The target was a transcription elongation factor from Alphaproteobacteria, or possibly a single domain of that protein. Its binding site combined one face of a helix with nearby strands and loops.

Target sequence: MPDGADTTEDLARAAAIARGSLRLLADLSLCGIQEMTLANNRRADIAAIGPGGEIWIVEIKSGVPDFQSDAKWPEYMPFCDRFWFAVDHDFPQALIPEEAGLIVADAFGAAVIREAPTDKLSPARRKAVTLRLARLAAMRLSAAADAGWTASEAALTSSGL

The starting design was a helical minibinder of 94 residues: DKYIIFLFSKFLLRFKRRLNQVILEFKDDDDDDDDDDDDIKIKLADALLRQYRLYVLGLDTFIKSNNISEEEADEIKEQLEEIFEEIIKEVEDE

Folding the sequences together gives this model.
Amino acid sequence: MPDGADTTEDLARAAAIARGSLRLLADLSLCGIQEMTLANNRRADIAAIGPGGEIWIVEIKSGVPDFQSDAKWPEYMPFCDRFWFAVDHDFPQALIPEEAGLIVADAFGAAVIREAPTDKLSPARRKAVTLRLARLAAMRLSAAADAGWTASEAALTSSGL
Amino acid sequence: DKYIIFLFSKFLLRFKRRLNQVILEFKDDDDDDDDDDDDIKIKLADALLRQYRLYVLGLDTFIKSNNISEEEADEIKEQLEEIFEEIIKEVEDE
């Protein structure tokens, strides 16, 4: 695997897309966090929750090689009501599958370019994802407020949240 | 109908708020190592233009998703442009 997806420029591009995407989500009343490990041990780039408990997952693609090497993105769909890809304006949008929504972002903001289909979570899955998100967000908030914080996020994912 | 008017108002409010937030971010720069030329104003204007272009693209999705008539769509596009032009003039006048 070439290191192109791990270059400093690729990481900066992904961070910009994440920043703009999170701003869009907030504008739409969805609270998002980054890097959420799901029960199937996949790590979502962004997971967000709306006021009624709707769960969105957003996968960031910084470029075509990053997208084309990813055969596992359908594994996120059982954990969200709507699934999205987020890309920058240079990305060839026609490559994005119609099963997913499409967000275009830069460092300052984003827009929905294609609405994601809705495939509602079962009540049991919704509860589990919501609890995992809430506990992860709470742990990260505690860690951000306390430089001596020692609790591990890994314990949250291993315990089924 | 009233639901469409509500959605349109929220779309425009989000756009205006996003542009103002970008402006605040450029004003919140305490870095003393930057040049004091107009370079920051050019970068800010570019960032605002990019947001405008993103919202124009998002508007096309909003129009399709909500069965908006061609006449309503033209009005929305005109208001989006007016908001952008007003903000850009304020940035250029500072």

All effects on binding described here, like the structures behind them, were predicted by computation and not measured.

The binder's first helix lay against the target's charged residues R19, R23 and D27. Its second helix ran along the target's strands, meeting V104, D106, V112 and I113, and both helices touched F108 in a target loop. Each candidate was made by mutating the parent sequence, meaning the best binder found up to that point, so mutated positions always belong to the binder.

The first candidate was F26→Y + Q51→E + L57→Y. F26 and Q51 had rested against target F108, Q51 also hydrogen-bonding to target D106, while L57 touched target I113. The candidate was predicted to bind far worse, and it could not be placed reliably on the target. Glutamate would put a negative charge beside D106, a plausible cause, although either tyrosine could have contributed.

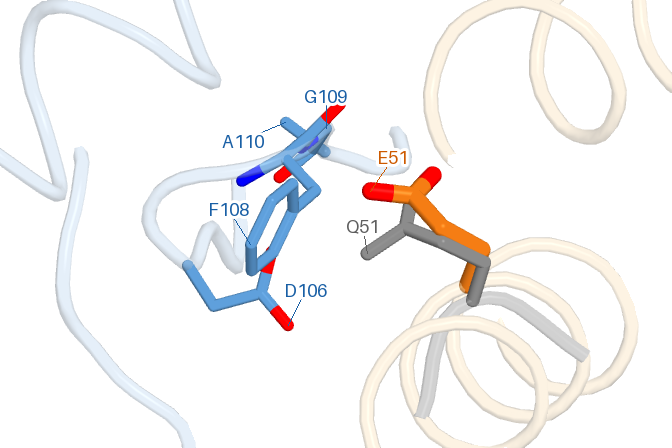
Q51→E overlaid on the parent's pose near target D106 and F108, with the old side chain gray, the new one orange and target residues blue. In every panel, a dashed line is a polar contact in that particular model; the text follows the consensus of the predictions, so the two can differ.

Next came E25→D + R50→K + L57→F. E25 had formed salt bridges with target R19 and R23, R50 grazed target H89 and D106, and L57 leaned on target I113. Predicted binding was much worse, with no dependable pose. Even mutations that preserve chemical class alter reach and shape: aspartate may have been too short for the arginines, or phenylalanine too bulky beside I113.

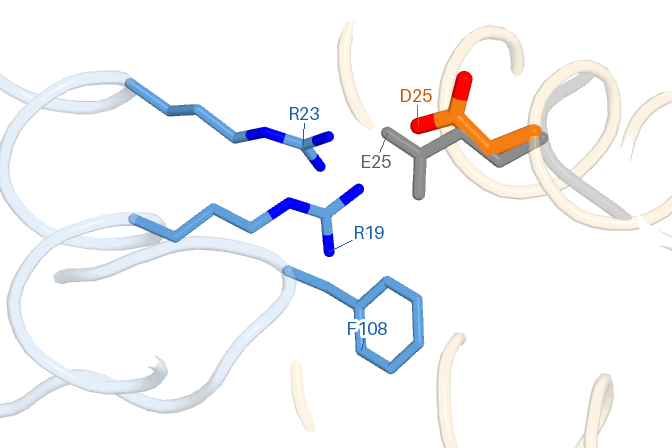
E25→D, superimposed on the parent's pose, with target R19, R23 and F108.

Q51→I + S65→R replaced the glutamine that met target D106 and F108, along with a serine that only brushed target E115. The modelled interface deteriorated sharply. I51 still touched F108 and R65 settled against E115, but the hydrogen bond to D106 was gone. Losing that polar contact may have outweighed any added packing.

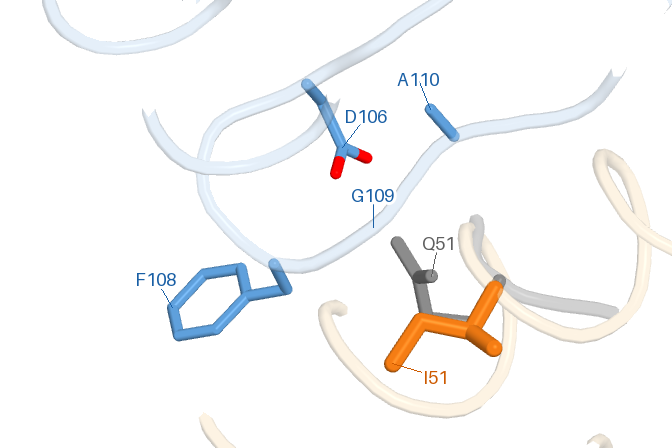
Q51→I beside target D106, F108, G109 and A110.

In R17→Y + R50→Y, two arginines became aromatic. R17 had made a salt bridge with target D27, whereas R50 sat at the fringe of target H89 and D106. This candidate was predicted to bind much worse, and its placement was uncertain. Removing positive charges near two target aspartates was a likely reason, though the two mutations could not be judged separately.

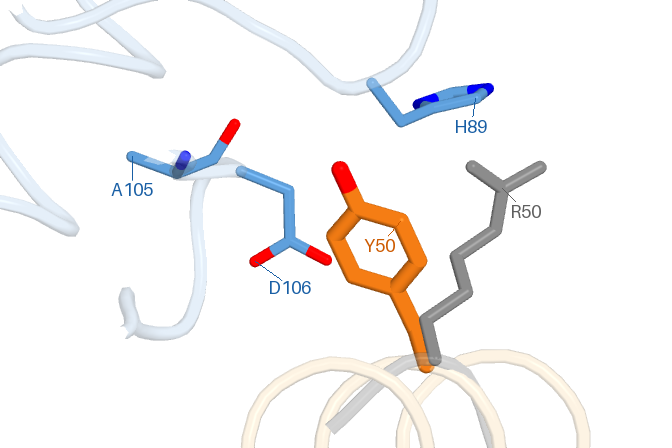
R50→Y laid onto the parent's pose near target H89, A105 and D106.

F26→I + S65→H changed a ring that lay against target F108 and the serine near target E115. Predicted binding was essentially unchanged, and the parent sequence was retained. I26 maintained the F108 contact, H65 touched E115, and binder R18 gained a hydrogen bond to the F108 backbone. Position 26 apparently did not require an aromatic ring, at least in this combination.

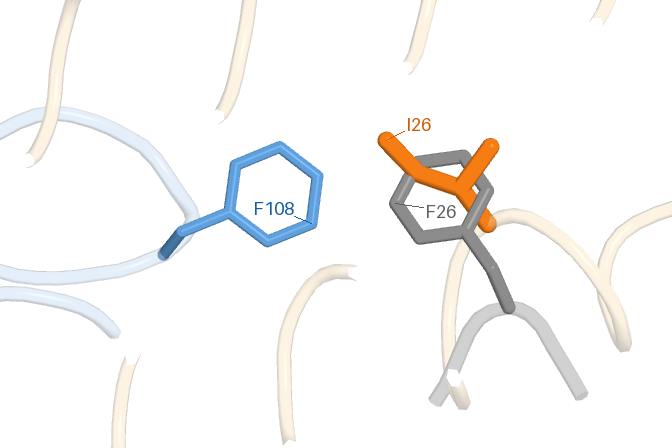
F26→I next to target F108.

Of the residues replaced in R14→N + L48→M + E70→Q, only R14 had steadily contacted the target, resting on its D27 and hydrogen-bonding to that residue's backbone. The modelled interface improved, and all three mutations entered the parent sequence. N14 touched D27 without the hydrogen bond. Elsewhere, binder R18 bonded to the backbone of target F108, binder Q21 reached target R23, and binder L54 reached target A111. A smaller residue at position 14 may have let the helices settle, but indirect effects of the other two mutations were also possible.

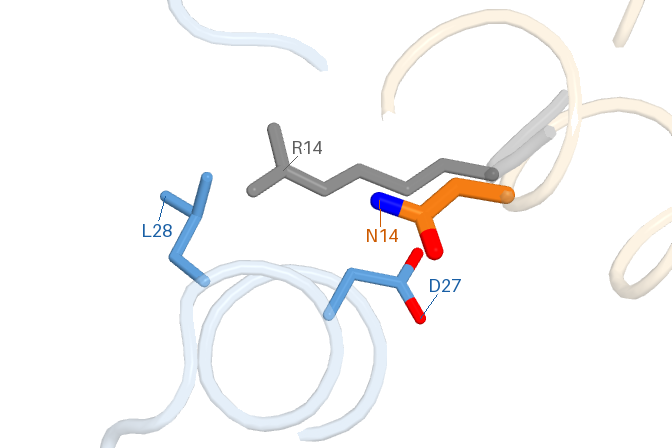
R14→N with target D27 and L28.

R18→G + Q21→M + Y55→R altered three residues facing the target's helix. R18 had formed a salt bridge with target D27, lain against target R23 despite their like charges, and bonded to the backbones of target R23 and F108. Q21 had touched R23, and Y55 had hydrogen-bonded to D27. The candidate was predicted to bind worse. G18 made no lasting contact and M21 hardly reached R23, although R55 paired with D27. The new salt bridge probably could not replace everything R18 had supplied.

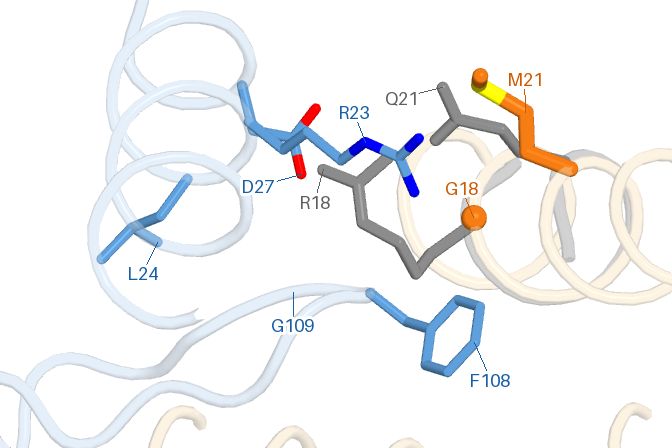
R18→G + Q21→M near target R23, L24, D27 and F108.

R18→S + L57→Y exchanged the same well-connected arginine, together with the leucine on target I113. Binding was predicted to be far worse, and no trustworthy pose emerged. Serine is too short to span the arginine's contacts, and tyrosine may have fitted poorly against I113.

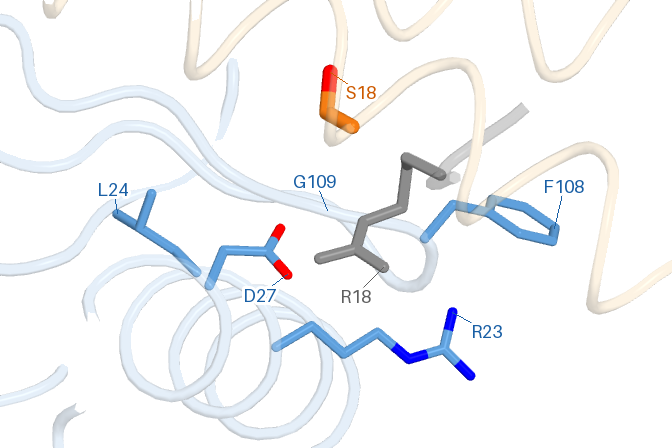
R18→S with target R23, D27 and F108.

A47→F + T61→N + S65→F lay entirely in the binder's second helix. A47 had touched target F108, T61 had nestled against target V112 and I113 while bonding to their backbone, and S65 had skimmed target E115. The modelled interface deteriorated severely, leaving no clear binding arrangement. Asparagine may not have reproduced threonine's compact pairing of hydroxyl and methyl groups, and a ring at position 47 may have crowded F108.

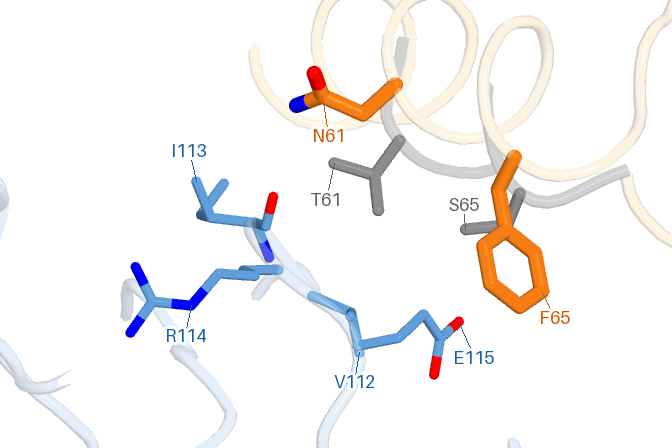
T61→N + S65→F overlaid on the parent's pose along target V112, I113, R114 and E115.

R18→Y + L54→R + G58→A replaced the arginine linking target R23, D27 and F108, a leucine seated on target V104, A110 and A111, and a glycine just within reach of target A111 and V112. The result was predicted to bind much worse and had no reliable pose. Placing a charge on a nonpolar patch was probably costly, as was giving up the R18 network.

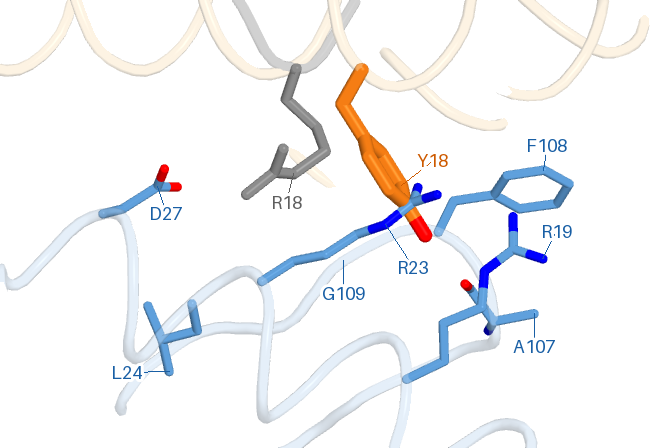
R18→Y, placed on the parent's pose, among target R19, R23, D27 and F108.

R18→D + Q51→T + L54→H again changed that arginine and leucine. It also replaced Q51, which in this parent touched target F108 and bonded to target D106 and the backbone of target G109. Predicted binding worsened greatly, and the binder adopted a different pose. D18 met target F79 and R125, H54 met target M77, P78 and D119, and T51 made only glancing contact. These new partners probably reflected loss of the original fit, in which D18 would have faced the like-charged target D27.

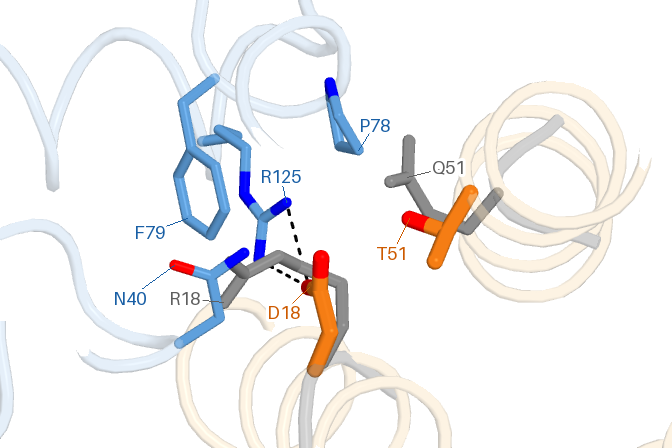
R18→D + Q51→T near target N40, P78, F79 and R125, with the parent binder laid onto the new pose.

With R17→A + R50→H + L54→I, the affected contacts were R17's salt bridge to target D27, R50's faint approach to target H89 and D106, and L54's seat on the nonpolar patch. The modelled interface deteriorated greatly. A17 lost contact, H50 only grazed D106, and I54 left target V104 while picking up target A105 and D106. Binder Q51 and Y55 also lost their bonds to target G109 and D27, respectively. Both the missing charge and the altered branching at position 54 may have contributed.

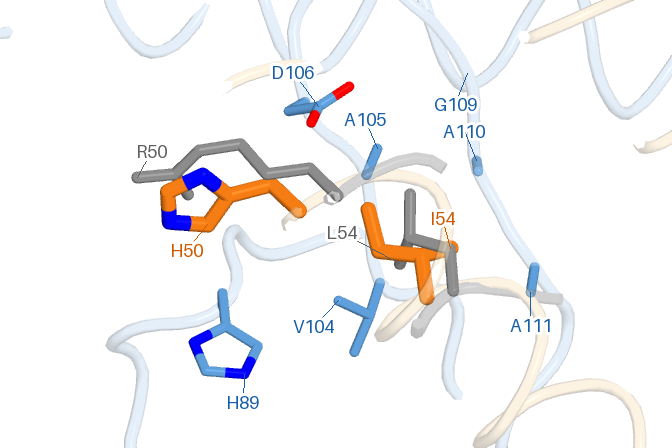
L54→I + R50→H beside target H89, V104, D106 and A111.

K10→R + F26→V + L54→M changed a lysine at the edge of target D27 and S29, the ring on target F108, and the leucine on target V104, A110 and A111. This candidate was predicted to bind worse. R10 stayed peripheral and V26 still touched F108, while M54 traded A111 for target A105 and D106. Binder R50 gained a salt bridge to D106, but binder Q51 lost its bond to target G109. Preserving hydrophobic character was apparently not enough when the shapes changed.

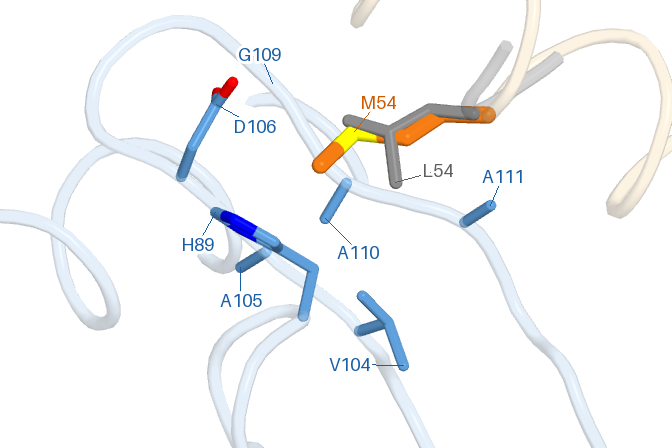
L54→M among target V104, A105, D106, A110 and A111.

In F8→L + Y55→F, F8 had lacked any steady target contact, and Y55 had hydrogen-bonded to target D27. The candidate was predicted to bind better and became the parent sequence. F55 only brushed D27, and binder R18 lost its bond to the target F108 backbone, but binder E25 now touched F108 and binder R50 formed a salt bridge with target D106. Removing the hydroxyl may have eased crowding around D27, or L8 may have adjusted the binder's own packing. The contacts alone did not settle the cause.

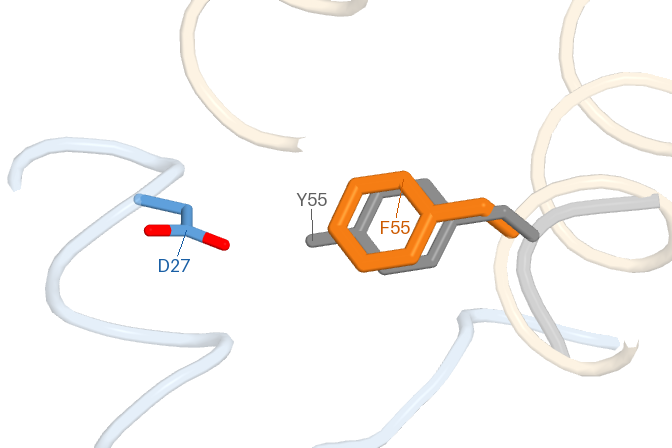
Y55→F next to target D27.

V22→L + L54→V enlarged a residue touching target F108 and shortened the one on target V104, A110 and A111. Much worse binding was predicted, without a well-defined pose. Although the binder's composition was unchanged, the exchange may have crowded one spot and left a gap at the other.

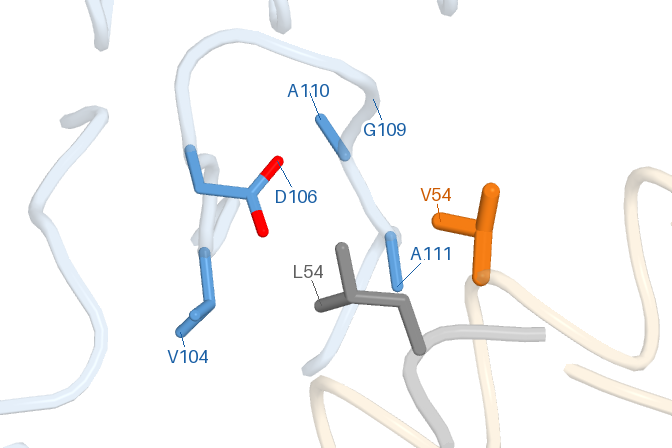
L54→V with target V104, D106, A110 and A111.

R17→L + V22→A replaced a salt-bridge partner of target D27 and the valine against target F108. The modelled interface deteriorated substantially. Neither new residue kept a steady contact with the target, presumably because leucine offered no charge and alanine too little reach.

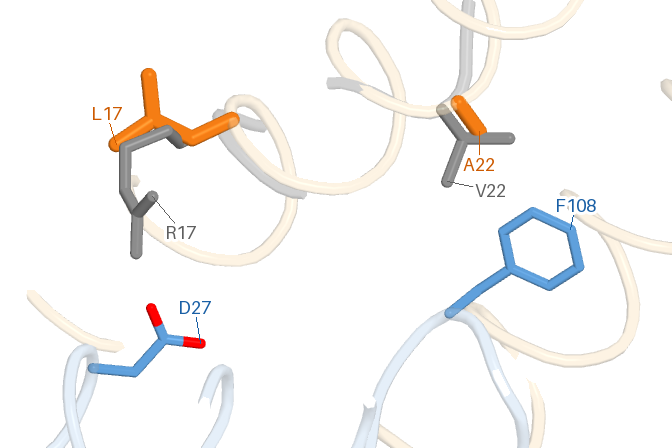
R17→L + V22→A with target D27 and F108.

E25→K + Q51→A + L54→K touched several parts of the site. E25 had paired with target R19 and R23, Q51 had bonded to target D106 and G109, both had flanked target F108, and L54 had covered the nonpolar patch. The candidate was predicted to bind far worse and could not be positioned with confidence. Likely reasons included repulsion between K25 and the target's arginines, the missing glutamine bonds, and a charge at position 54.

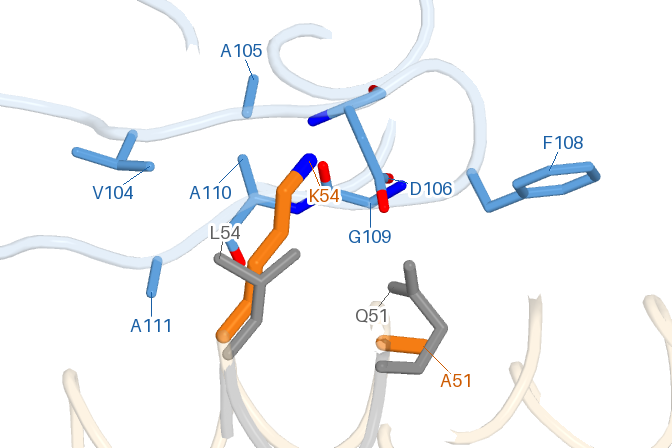
L54→K + Q51→A superimposed on the parent's pose near target V104, D106, F108 and A111.

A47→N + Q51→M changed two neighbours of target F108, one of them the glutamine bonded to target D106 and G109. Predicted binding was worse. Both new residues touched F108, and M51 and binder L54 lay against G109, but the glutamine's hydrogen bonds were absent. As with isoleucine earlier, nonpolar contact at position 51 seemed an inadequate substitute, though N47 may have shared the blame.

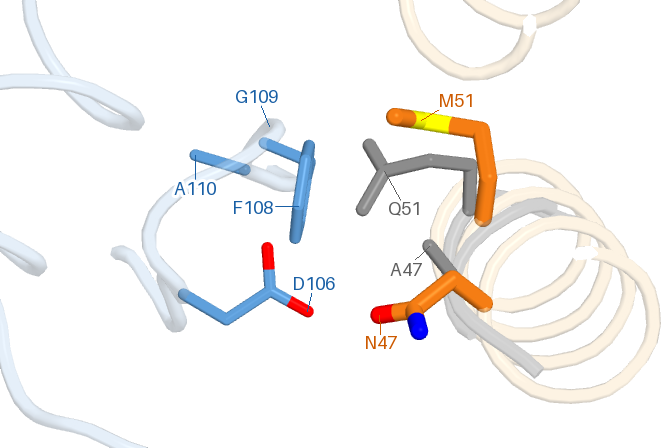
Q51→M + A47→N beside target D106, F108, G109 and A110.

The best design overall carried F8→L + R14→N + L48→M + Y55→F + E70→Q. It was predicted to bind better than the starting design, and its interface was modelled with confidence.

Final sequence: DKYIIFLLSKFLLNFKRRLNQVILEFKDDDDDDDDDDDDIKIKLADAMLRQYRLFVLGLDTFIKSNNISQEEADEIKEQLEEIFEEIIKEVEDE

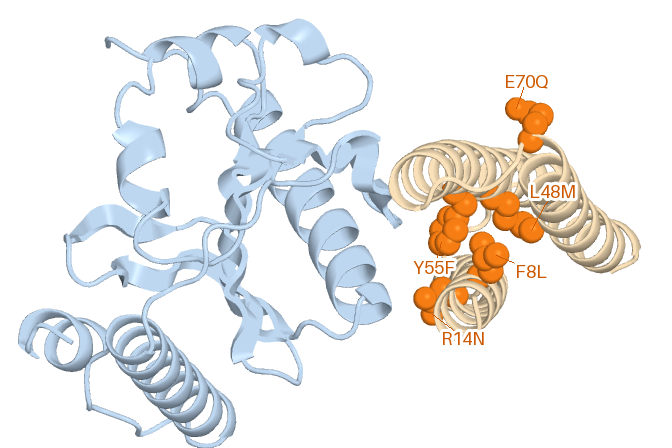
The whole final complex, with the target pale blue, the binder pale orange and side chains that differ from the start as orange spheres.

Against the target's helix, the predictions favored complementary charges with long reach: binder R17 and R18 for target D27, and binder E25 for target R19 and R23. Binder N14 and Q21 supported this region, and in the final model N14 bonded to the D27 backbone and binder K10 to target S29. Around target F108, they favored a nonpolar enclosure of binder V22, F26 and a small A47, with isoleucine apparently tolerated at 26. Along the strands, they favored binder Q51 for hydrogen bonds to target D106 and G109, R50 as a second partner for D106, L54 on target V104, A110 and A111, L57 on target I113, and T61 against the backbone of target V112 and I113.

The predictions disfavored candidates that removed binder R17 or R18, replaced the amide at 51, resized V22, put an aromatic ring at 57, or changed the shape or charge of L54. Because mutations always came in groups, these preferences remained inferences. The predicted gains came from candidates that preserved the central contacts and changed residues beside them or away from the interface.